Designing a minibinder against the lasso peptide biosynthesis B2 protein

The target was the lasso peptide biosynthesis B2 protein from Acidicapsa.

Target sequence: MRDLLLFLEAYARLIGHDLFLSKNGLAALHGAIKRYPLRSRRRQSISIEHMSYLVDLACAFYPKRAMCLQRSAVLVKMLRRHGVPALLVIGAQKLPFRAHAWVEVEGKIINDRLALRETFLVMEVC

Starting binder sequence: NKEDKEEILELLDELFQFEDGPKIVKKLKKAFKENKDDFSDESMEELIIILKFLVFFYKEEKEKNQ

Every structure and binding effect described here came from computation, not from measurement.

The first variant, F57D, left the binder's predicted hold on the target looser. F57, in the binder's third helix, had rested against target H30, and with aspartate there the binder could not be placed reliably. A negative charge probably suited this spot poorly. The starting design remained the parent sequence, the best so far and the basis for the next variant.

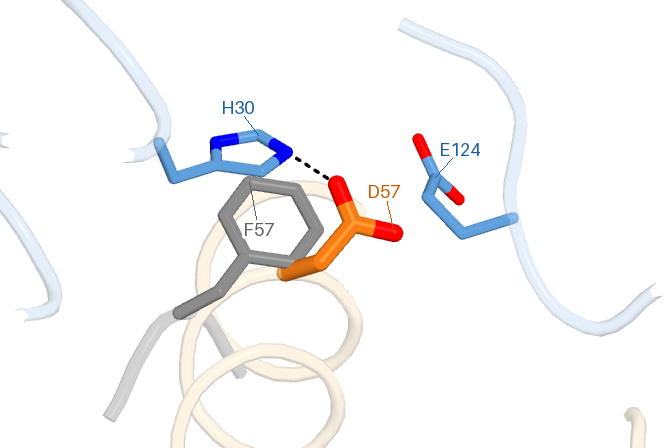
F57D near target H30 and E124, with the old side chain gray, the new one orange and target residues blue. Dashes in these pictures mark polar contacts in a single prediction; a bond that most other predictions lack is treated as absent in the text.

Following N35M, E46W and I50E, the binder was expected to bind less tightly, and no dependable complex emerged. Its loop residue N35 had only grazed the target, but E46 had lain against target M67 and C68, hydrogen bonding to the C68 backbone, and I50 had covered target A99 and H100. Charging a nonpolar contact may have hurt, though no change was isolated.

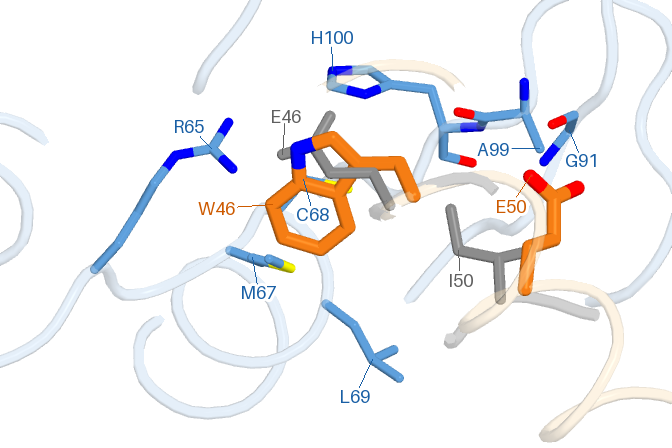
E46W and I50E overlaid on the parent's pose, near target M67, C68, A99 and H100.

For predicted binding, the combination of A31W, F39Y and F53Q was detrimental, leaving the binder's position uncertain. In the parent sequence, A31 had met target K94, F39 had met target F97, and F53 had nestled among target L26, L29, H30, L69 and I90. Polar glutamine was plausibly a poor substitute in that largely hydrophobic pocket.

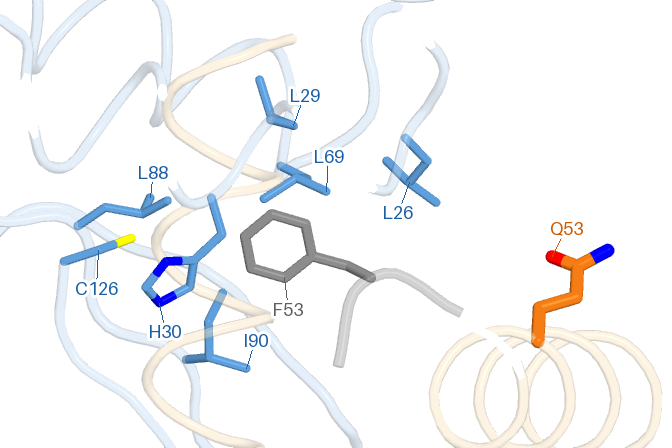
F53Q overlaid on the parent's pose, among target L26, L29, H30, L69 and I90.

With E46R and F56W swapped in, the design ended up a weaker predicted binder, with no trustworthy placement. One change reversed the charge beside target M67 and C68, and the other enlarged a ring lying on target L26 and A27. Either could have been responsible.

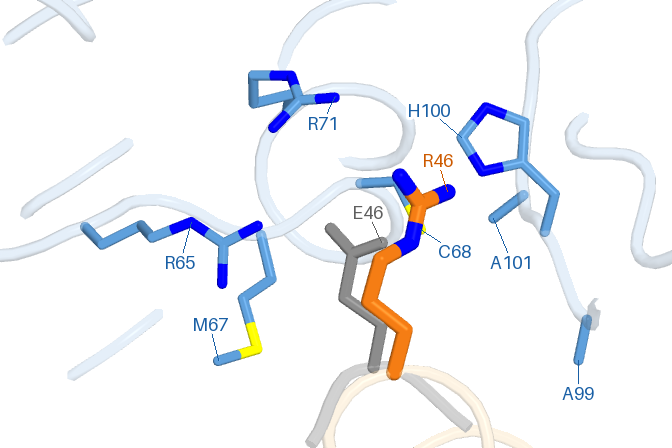
E46R overlaid on the parent's pose, near target R65, M67, C68 and R71.

As a result of F56A, predicted affinity was gained, and this variant became the parent sequence. Alanine still reached target L26 and A27, suggesting that a small side chain sufficed against this helical surface. Elsewhere, binder P22 picked up target M123, while binder E46 lost its hydrogen bond to the target backbone.

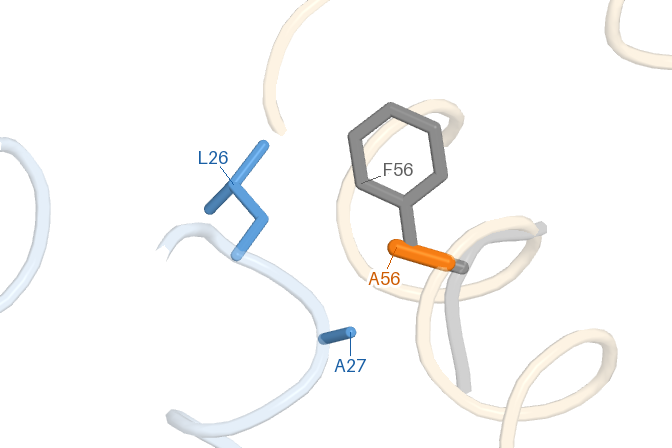
F56A beside target L26 and A27.

Together, F32W, E42D and F57M appeared detrimental to modelled binding. Locally, little explained this: binder W32 kept target F97, D42 formed a salt bridge with target R65, and M57 touched target H30 and E124. The cost may have arisen along the binder's second helix, where P22, I24 and L28 lost target M123, L121 and A92, respectively, and K30 approached the like-charged target K94.

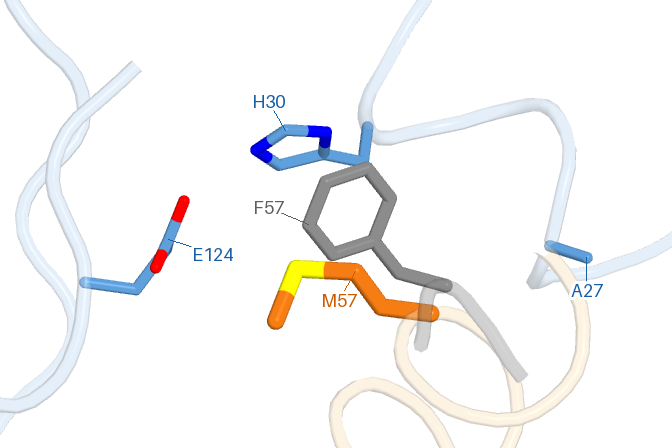
F57M near target A27, H30 and E124.

L28F, F39Y and F53Y left the computed hold tighter, and all were carried forward. Binder F28 offered a larger hydrophobic surface to the same target residues, A92, K94, F97 and M123. Binder Y39 kept its contact with target F97 and added a hydrogen bond to that residue's backbone, while Y53 kept a ring in the pocket around target L29 and I90. Binder S43 and L47 also engaged target R98, and L51 reached target F97, although A56 slipped off target L26. No single change could claim the credit.

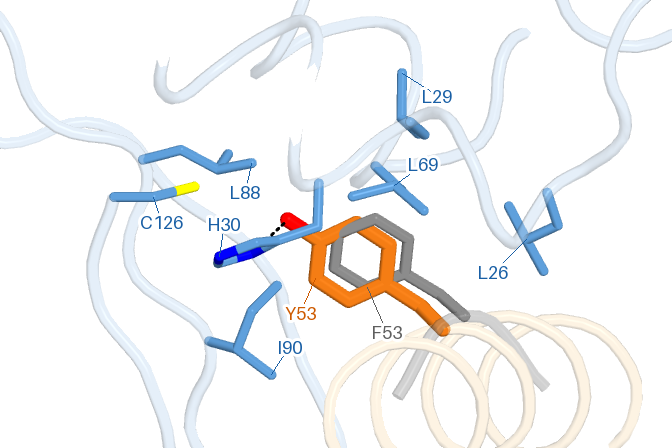
F53Y among target L26, L29, H30, L69 and I90.

Following E46F and Y53L, the binder was predicted to bind far less tightly, and it found no convincing position. It had given up both the glutamate against target M67 and C68 and the ring in the pocket. Hydrophobic character alone was apparently insufficient at one or both sites.

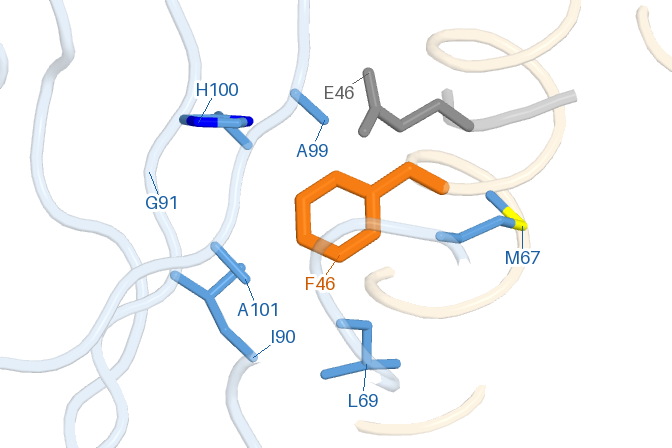
E46F near target M67, A99 and H100.

For modelled binding, P22W with S43Q was about neutral, so the parent sequence stayed. Binder W22 no longer held target M123, and Q43 merely brushed target R98, where serine had made a hydrogen bond. Neither original contact seemed essential.

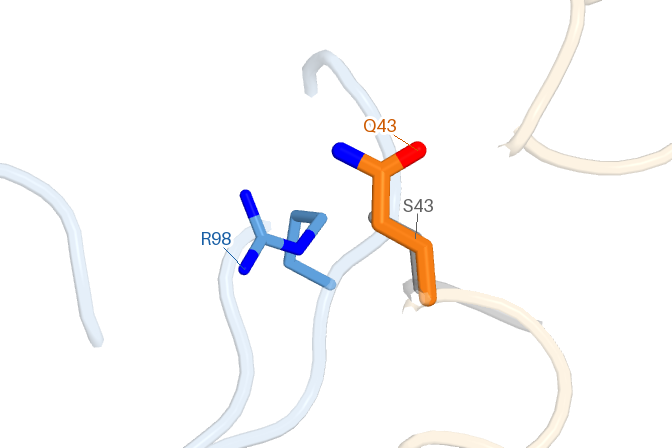
S43Q beside target R98.

Swapping in E46K alone made for a far weaker predicted binder, with no reliable bound arrangement. The glutamate had sat against target M67 and C68 without a salt bridge. With target R65 and R71 nearby, this region may have preferred a negative charge, or lysine may simply have fitted badly.

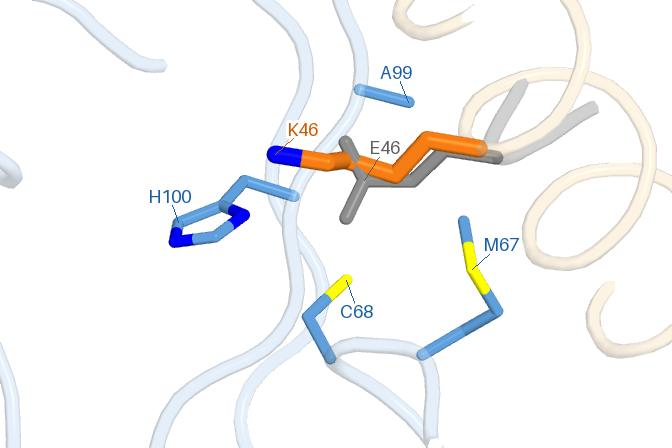
E46K near target M67, C68, A99 and H100.

As a result of E45D and F57V, computed affinity rose, giving a new parent sequence. Binder E45 had only skimmed target R65 and M67, whereas the shorter aspartate formed a salt bridge with the former and settled against the latter. Binder V57 retained target H30 and E124, so those contacts needed no ring. Binder I49 also gained target L26, although binder E61 now lay near the like-charged target E124.

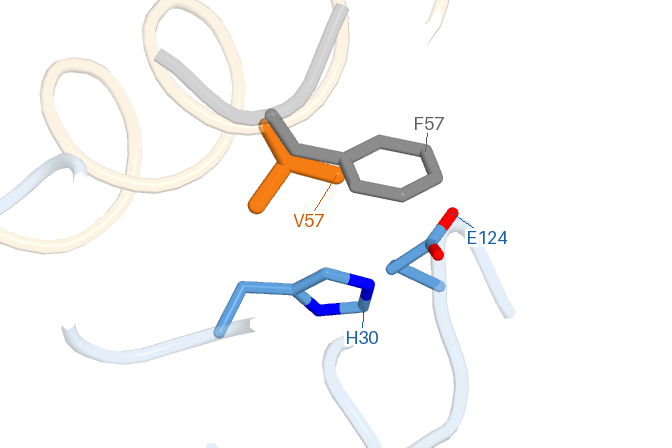
F57V beside target H30 and E124.

F28I, L47V and K52M appeared severely detrimental to predicted binding. Binder I28 made no lasting contact with the patch that phenylalanine had covered, and V47 kept target F97 but lost R98 and A99. Binder position 52 remained marginal. The smaller side chains probably left gaps, which new polar contacts from binder E42 and E46 to target R65 did not offset.

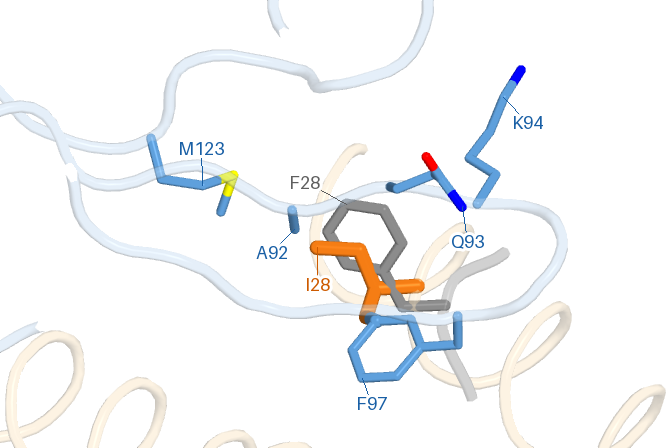
F28I near target A92, K94, F97 and M123.

N35Y and K52Y left the modelled hold looser than that of the parent sequence. Binder position 35 traded a glancing contact with target P96 for one with L95, and position 52 still hardly reached target L26. Binder L47 lost target R98, but otherwise the contacts offered little explanation.

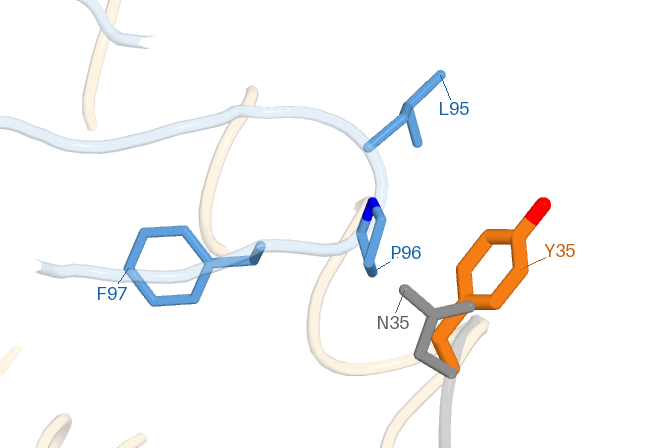
N35Y near target L95, P96 and F97.

Following L12Y and F28N, the binder was expected to bind much less tightly. Y12, in its first helix, still met target F97, but N28 retained only F97 from its former patch, and binder A31, F32 and L47 each lost a contact. This again suggested that position 28 needed a sizeable hydrophobic side chain, though it was never changed alone.

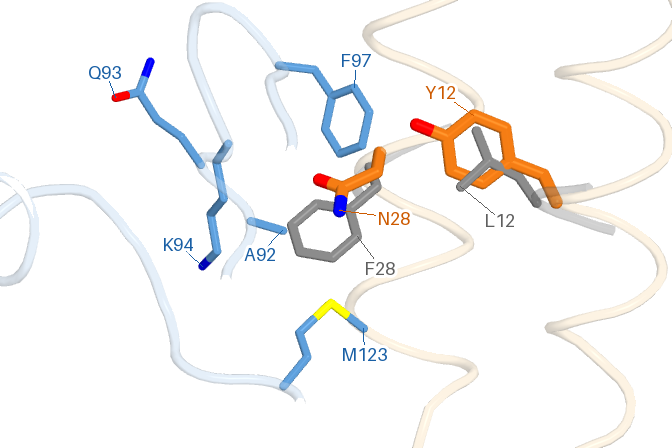
F28N and L12Y near target A92, K94, F97 and M123.

For computed binding, E46M with Y53H was strongly detrimental, and the complex could not be modelled with confidence. In the parent sequence, Y53 filled its pocket and by now also hydrogen bonded to target H30. The smaller histidine may have filled that space poorly, but removing the glutamate beside target M67 and C68 could equally have been the cause.

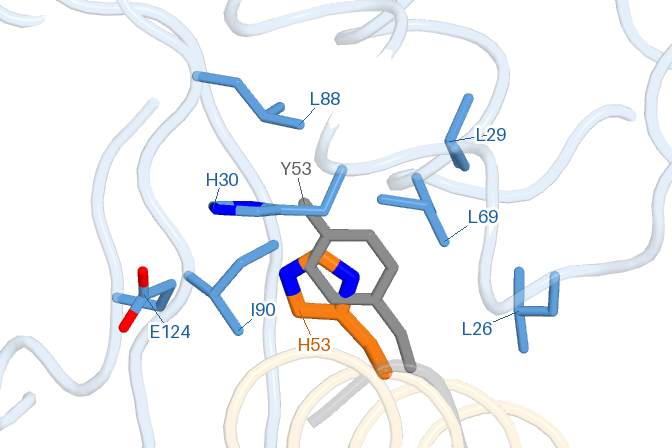
Y53H overlaid on the parent's pose, among target L26, L29, H30, L69 and I90.

With E19M and E61R swapped in, the design ended up a stronger predicted binder, and both changes were kept. In a binder loop, M19 reached target M123, where glutamate had made no stable contact. Binder R61 replaced a likely repulsion from target E124 with a salt bridge, and binder Y58 now leaned on and hydrogen bonded to that same glutamate. Both changes plausibly contributed.

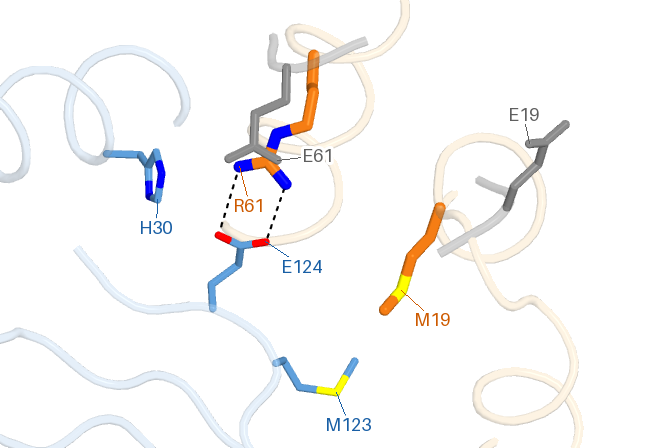
E61R and E19M with target H30, M123 and E124.

That variant was the best overall. It carried E19M, L28F, F39Y, E45D, F53Y, F56A, F57V and E61R, and was predicted to bind far better than the starting design, through a confidently modelled interface.

Final binder sequence: NKEDKEEILELLDELFQFMDGPKIVKKFKKAFKENKDDYSDESMDELIIILKYLVAVYKERKEKNQ

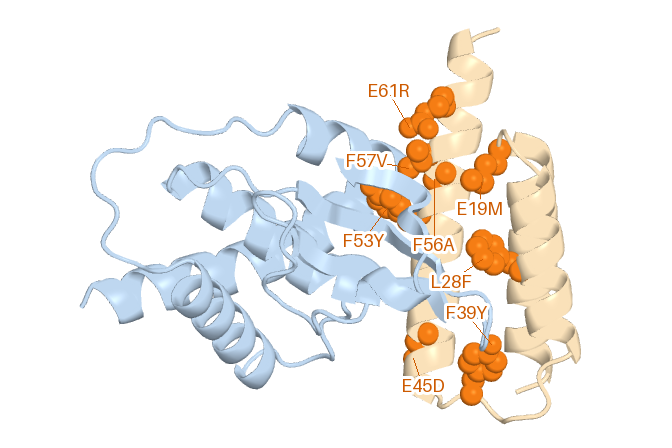
The final complex, with the target pale blue, the binder pale orange and side chains that differ from the start as orange spheres.

So what did this target want? The predictions favored hydrophobic cover over two regions. Around target F97, that meant a large nonpolar side chain at binder position 28, supported by L12, F32, L47 and L51, with Y39 bonding to the target backbone. In the pocket around target L29 and I90, it meant tyrosine or phenylalanine at binder position 53, with I50 and L54 on neighboring surfaces. At the edges, the best design used a small residue at 56, valine at 57 and methionine at 19.

The predictions also favored matched charges, with binder D45 facing target R65 and binder R61 facing target E124, and they favored keeping glutamate at binder position 46, since every variant that replaced it fared worse. The clearest things to avoid in the binder were lysine at 46 and aspartate at 57. Less certainly, because the changes came in groups, the predictions argued against isoleucine or asparagine at 28, a shorter side chain at 47, a charge at 50, and glutamine, leucine or histidine at 53.